Redesigning a nanobody against a bacterial DNA-repair methyltransferase, one candidate at a time

The most distinctive feature of this site is a tryptophan on a loop of the target, a broad aromatic surface with a proline and two glycines for close neighbors. The target is a bacterial methylated-DNA--protein-cysteine methyltransferase, an enzyme that repairs alkylated DNA by moving the alkyl group onto one of its own cysteines. The binder is a nanobody. All structures and binding outcomes here are computed, and none has been measured.

Target sequence: MTTMQHATPNRFDEEVYDIVRQIPAGRVAAYGEIARLAGEPHYARRVGRAMACAPAGVPCHRVVASGGRLVPGWGAQRGLLEAEGVAFRANGCVDMTRHRWTDELYAASER

Starting nanobody sequence: QVKLEESGGGLVQAGGSLRLSCAASGSTSSIFFMGWFRQAPGKEREFVADIMWFSRITYYADSVKGRFTIYRDNYKNTVYLQMNSLKPEDTAVYYCNANDFGDDTVYWGQGTQVTVSS

Both chains are numbered sequentially from their first residue, so the nanobody numbers do not follow an antibody scheme. The tryptophan is target W74. In the starting model, binder F33, M52 and Y59 pack against it, and binder D50 hydrogen-bonds to it. Binder N97 and N99 hydrogen-bond to the backbone of target G73 and P72. Farther along, binder F101 lies against target Y31, R45 and G48, and binder D104 forms a salt bridge with target R69. Each candidate below changes the working design, which is replaced only when a candidate is predicted to do better.

The first candidate carries D100F, in CDR3. D100 has no steady contact with the target. The D100F mutant should, by prediction, bind the target far less avidly than the working design, which stays unchanged. The model does not place F100 reliably, and the contacts do not explain the result.

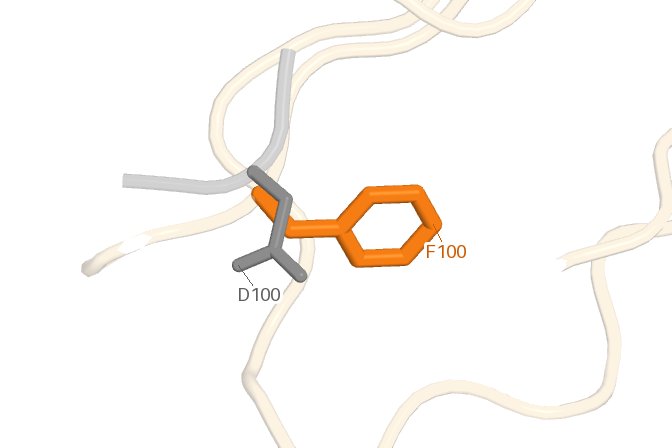
Close-up of D100F, with the old side chain in gray and the new one in orange; no target residue, which would be blue, is close enough to be drawn. Each close-up shows one of several predicted models, with close polar atoms joined by dashes; some don't hold up in repeat predictions, and the text doesn't count them.

The next mutation is F101G, also in CDR3. F101 packs against target Y31, R45 and G48. F101G, when placed in the working design, is predicted to shift binding to the target very unfavorably, so F101 is kept. The new residue has no dependable position in the model. Glycine has no side chain to replace the phenylalanine's aromatic surface, which is the likely reason.

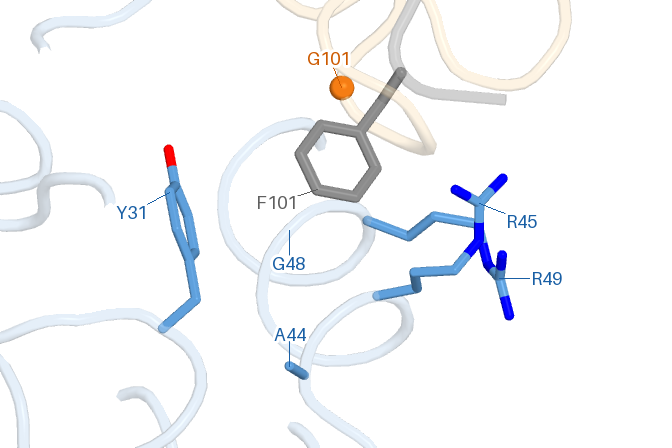
Close-up of F101G near target residues Y31, A44, R45, G48 and R49.

F54Y falls in CDR2, where F54 packs against target C53. F54Y appears to improve predicted binding to the target, and it is carried forward. Y54 keeps the contact with target C53 and adds one with target H6, while binder D50 now also packs against target W74. The tyrosine keeps the aromatic ring and adds a polar hydroxyl, which may suit the neighborhood of a histidine.

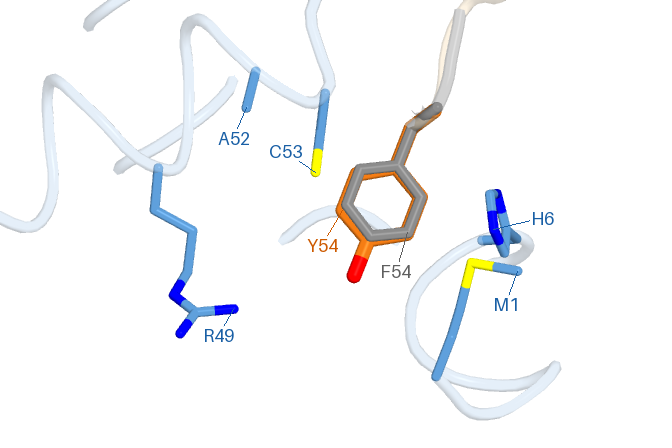
Close-up of F54Y near target residues M1, H6, R49, A52 and C53.

The next candidate combines F33R + Y54R + F101G. In the working design, F33 packs against target V71, G73 and W74, Y54 against target H6 and C53, and F101 against target G48, R49 and A52. The triple mutant should, in the model's estimate, bind the target far less avidly than the working design, which is retained. None of the three new residues is placed with confidence. F101G was already harmful alone in the starting design, so the cost of the two arginines cannot be separated out.

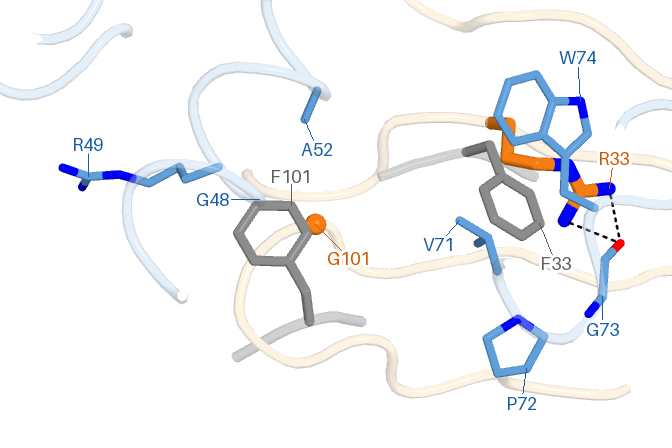
Close-up of F33R and F101G near target residues G48, R49, A52, V71, P72, G73 and W74.

F33T + M52K + Y54G changes the same face of the binder. F33 and M52 both pack against target W74, F33 also reaches target V71 and G73, and Y54 covers target H6 and C53. This trio, when placed in the working design, is predicted to shift binding to the target very unfavorably, and it is not adopted. The new side chains have no reliable positions. The candidate gives up two aromatic side chains and adds a charge at once, and nothing here shows which change matters most.

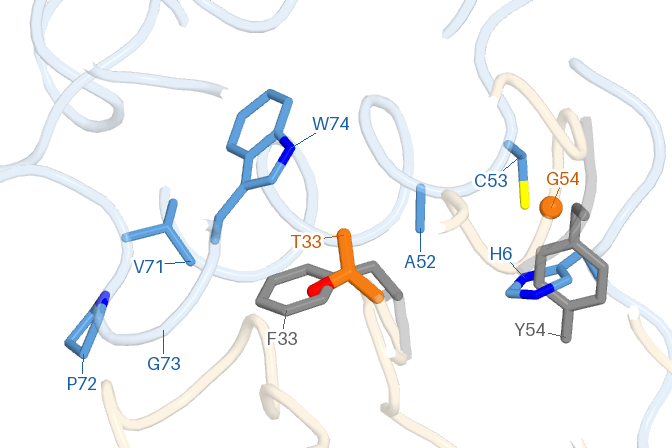
Close-up of F33T and Y54G near target residues H6, A52, C53, V71, P72, G73 and W74.

S30I + Y54F + S55D comes next. S30 makes only a marginal contact with target R49, S55 only marginal ones with target A52 and A54, and Y54 packs against target H6 and C53. The combination appears to impair predicted binding to the target severely, so the working design stands. The model gives no trustworthy placement for the new residues. Y54F simply reverses the earlier gain, which was smaller than this loss, so S30I, S55D or both probably add to the damage.

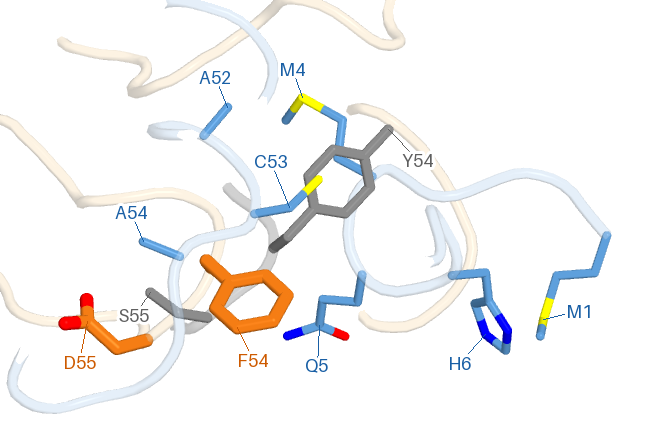
Close-up of Y54F and S55D near target residues M1, M4, Q5, H6, A52, C53 and A54.

M34V is a CDR1 mutation at a residue with no steady contact with the target. The M34V mutant should, by prediction, bind the target more avidly than the working design, and V34 is carried forward. V34 does not touch the target steadily either, and neighboring F33 loses its contact with target V71. The contacts therefore do not explain the gain.

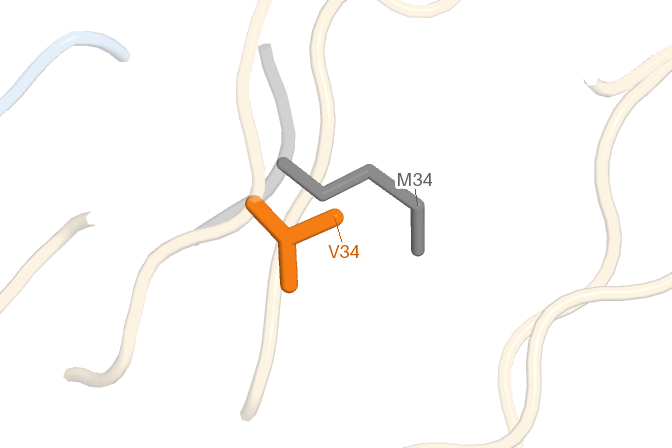
Close-up of M34V, with no target residue close enough to be drawn.

N99S is a CDR3 mutation. N99 packs against target V71 and hydrogen-bonds to the backbone of target P72. N99S, when placed in the working design, is predicted to shift binding to the target very unfavorably, and N99 stays. S99 only grazes target V71 and P72, and the hydrogen bond is gone. Serine is shorter than asparagine, which probably leaves it unable to make the same contacts here.

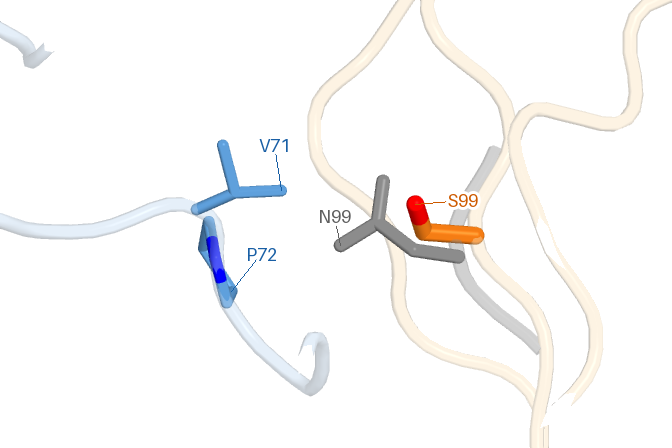
Close-up of N99S near target residues V71 and P72.

Y54W tests a larger aromatic residue where Y54 packs against target H6 and C53. Y54W appears to impair predicted binding to the target severely, so Y54 remains. W54 packs against the same two target residues, so the contact list does not account for the drop. The extra bulk may fit poorly.

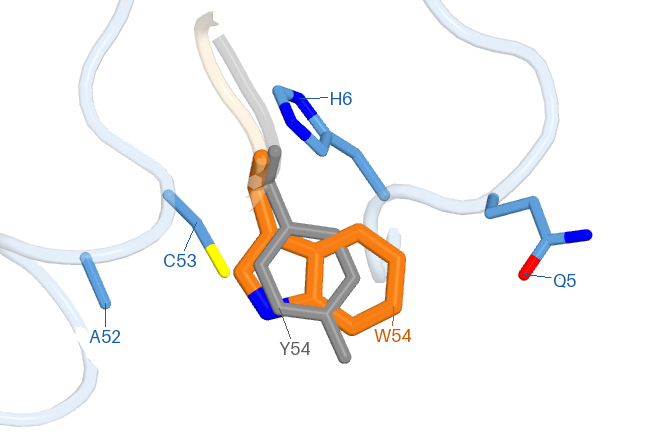
Close-up of Y54W near target residues Q5, H6, A52 and C53.

S29D + F33L + V34M places three mutations in CDR1. S29 and V34 have no steady contact with the target, while F33 packs against target G73 and W74. The triple mutant should, according to the model, bind the target far less avidly than the working design, which does not change. The new residues are not placed reliably. V34M undoes an earlier gain, but the loss is larger than that gain, so S29D, F33L or both probably contribute.

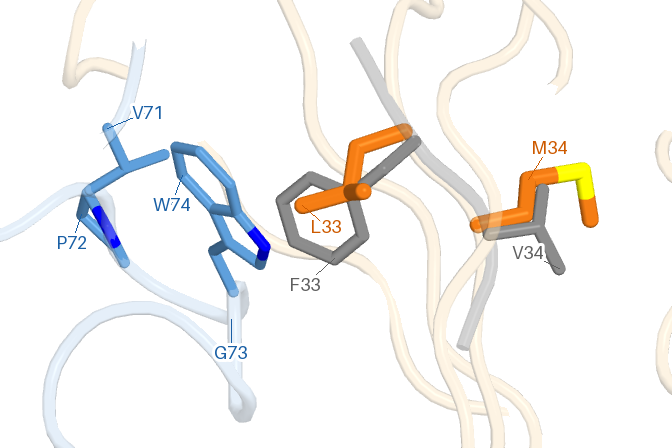
Close-up of F33L and V34M near target residues V71, P72, G73 and W74.

Y59F removes a single hydroxyl. Y59, in CDR2, packs against target W74, A76 and L80. Y59F, when placed in the working design, is predicted to shift binding to the target unfavorably, and Y59 is kept. F59 packs against the same three target residues. The hydroxyl therefore seems to help, though the contacts do not show how.

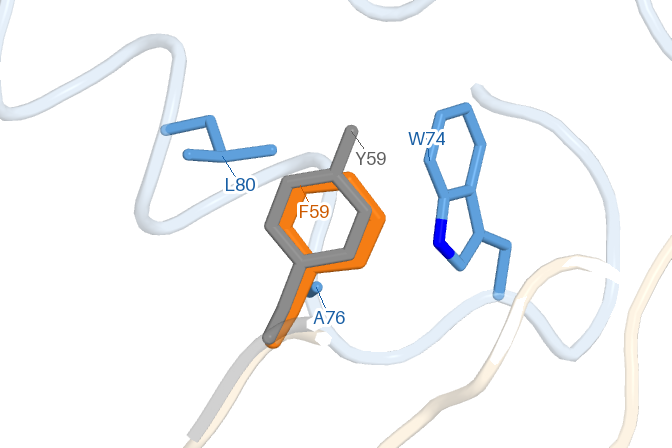
Close-up of Y59F near target residues W74, A76 and L80.

F101L replaces an aromatic side chain with a smaller greasy one. F101 now packs against target R49 and A52. F101L appears to impair predicted binding to the target, so F101 stays. L101 keeps target A52 but loses target R49, and binder F32 gains a contact with target W74. Leucine probably covers too little of this surface.

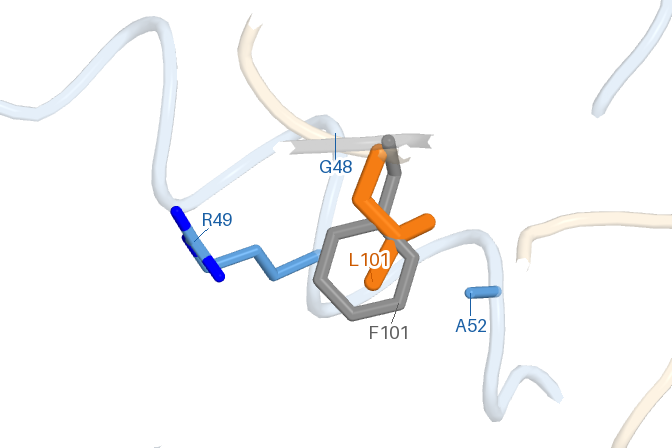
Close-up of F101L near target residues G48, R49 and A52.

F33T + N99S + D100F changes CDR1 and CDR3 together. F33 packs against target G73 and W74, N99 packs against target V71 and hydrogen-bonds to the backbone of target P72, and D100 has no steady contact. The triple mutant should, by prediction, bind the target far more avidly than the working design, and all three mutations are carried forward. T33 still packs against target W74, S99 now packs against target G73 and W74, and F100 only brushes target V71. Binder F32 shifts from target M51 to target C60 and W74, while F101 trades target R49 for target Y31. Binder Y59 loses target W74. N99S and D100F each looked harmful alone in earlier backgrounds, so the benefit seems to depend on the combination. One possibility is that the smaller T33 leaves room for S99 beside the tryptophan.

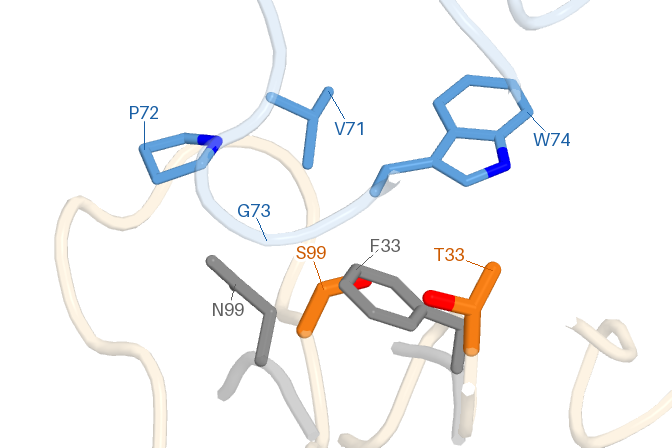
Close-up of N99S and F33T near target residues V71, P72, G73 and W74.

G102L is next to F101 in CDR3. The backbone of G102 hydrogen-bonds to target Y31. G102L, when placed in the working design, is predicted to shift binding to the target unfavorably, and G102 is retained. L102 packs against target G48 and R49, but the hydrogen bond to target Y31 is lost, and so is F101's contact with target W74. The added greasy surface apparently does not repay those losses.

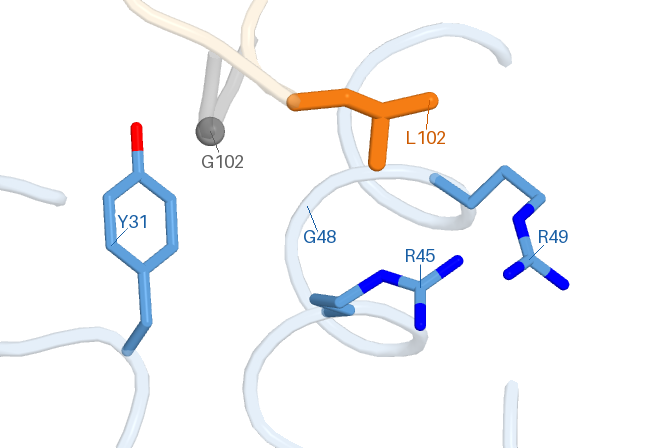
Close-up of G102L near target residues Y31, R45, G48 and R49.

T33I exchanges a small polar residue for a greasier one where T33 packs against target W74. T33I appears to impair predicted binding to the target, so T33 stays. I33 still packs against target W74. Binder D50 and Y59 gain contacts with that tryptophan, and D50 also hydrogen-bonds to the backbone of target G75, but S99 loses its contact with target W74. The tally of contacts does not settle the matter, though the slightly larger isoleucine may crowd S99.

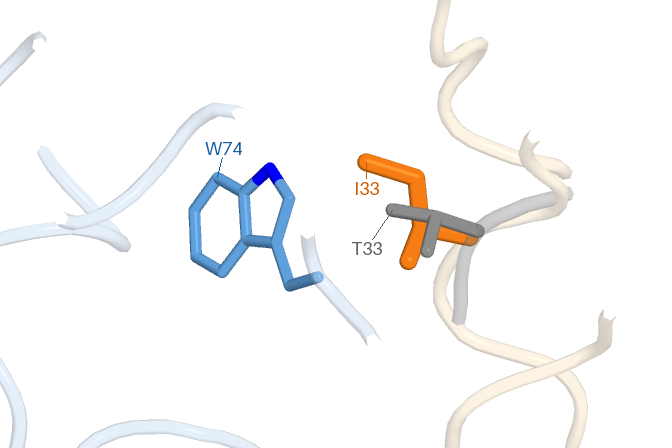
Close-up of T33I near target residue W74.

M52K + Y54G + F100S changes two CDR2 residues and one in CDR3. M52 packs against target W74, Y54 against target C53, and F100 barely meets target V71. The triple mutant should, in the model's estimate, bind the target far less avidly than the working design, which is kept. K52 still packs against target W74 and S100 still grazes target V71, but G54 has no steady contact, and binder F37 loses target G75. Losing the tyrosine side chain is a plausible part of the cost, but the three effects cannot be separated.

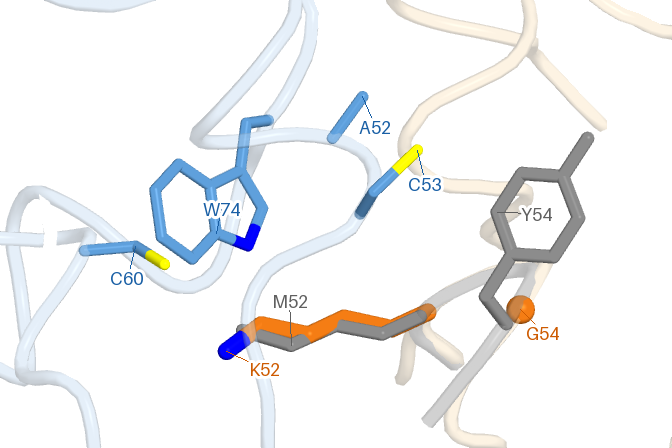
Close-up of M52K and Y54G near target residues A52, C53, C60 and W74.

F101Q puts a polar side chain where F101 packs against target Y31, G48, M51, C60, V63, V71 and W74. F101Q, when placed in the working design, is predicted to leave binding to the target about where it was, so F101 is retained. Q101 packs against target Y31, M51 and V71, and hydrogen-bonds to target Y31 and to the backbone of target C60 and V63. Binder F32 gains target M51 and D50 gains a hydrogen bond to the backbone of target G75, while V106 loses target G73. Glutamine's hydrogen bonds probably make up for the lost aromatic packing.

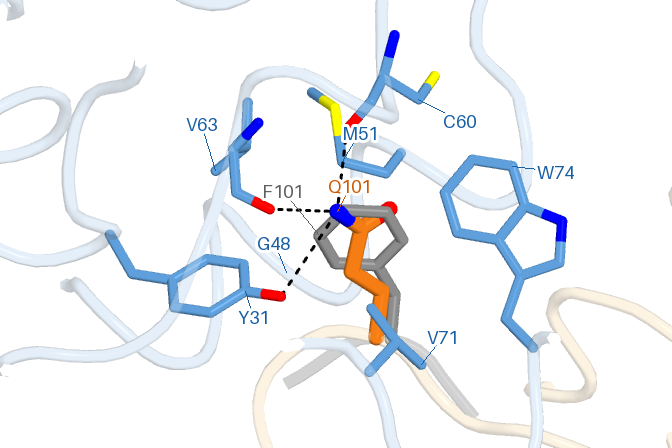
Close-up of F101Q near target residues Y31, G48, M51, C60, V63, V71 and W74.

The best design overall is the starting nanobody with F33T + M34V + F54Y + N99S + D100F, and it is predicted to bind far more strongly than the start.

Final nanobody sequence: QVKLEESGGGLVQAGGSLRLSCAASGSTSSIFTVGWFRQAPGKEREFVADIMWYSRITYYADSVKGRFTIYRDNYKNTVYLQMNSLKPEDTAVYYCNASFFGDDTVYWGQGTQVTVSS

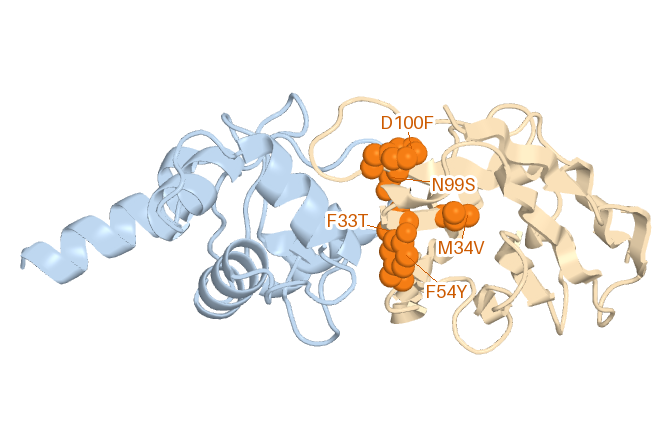
The whole final complex, with the target in pale blue, the binder in pale orange, and the side chains that differ from the start as orange spheres.

What the predictions favor, then, is a binder that surrounds target W74 without crowding it. In the final model, binder F32, T33, M52 and S99 pack against that tryptophan and D50 hydrogen-bonds to it. At position 33, a small polar threonine is favored over isoleucine once S99 and F100 are present. S99 itself is favored only in that company, since N99S alone looked poor beside F33. F100 likewise did well only as part of the combination.

Position 101 needs a side chain with reach. Phenylalanine and glutamine come out about level, leucine is worse, and glycine is much worse in the starting design. Next to it, G102 is best left alone, where its backbone can bond to target Y31. Position 54 favors tyrosine over phenylalanine and tryptophan, and every combination that removed Y54 fared badly. Position 59 also favors tyrosine over phenylalanine. V34 helps without touching the target, a reminder that a contact list is not the whole story.

Some points remain open. M52K was only tried alongside the loss of Y54, so its own cost is unknown. Binder D50, N97 and D104 keep their polar contacts with the target in the final model, the last as a salt bridge with target R69, but none was mutated. Keeping them is the cautious choice. The predictions also advise against assuming that a mutation's effect carries over from one background to another.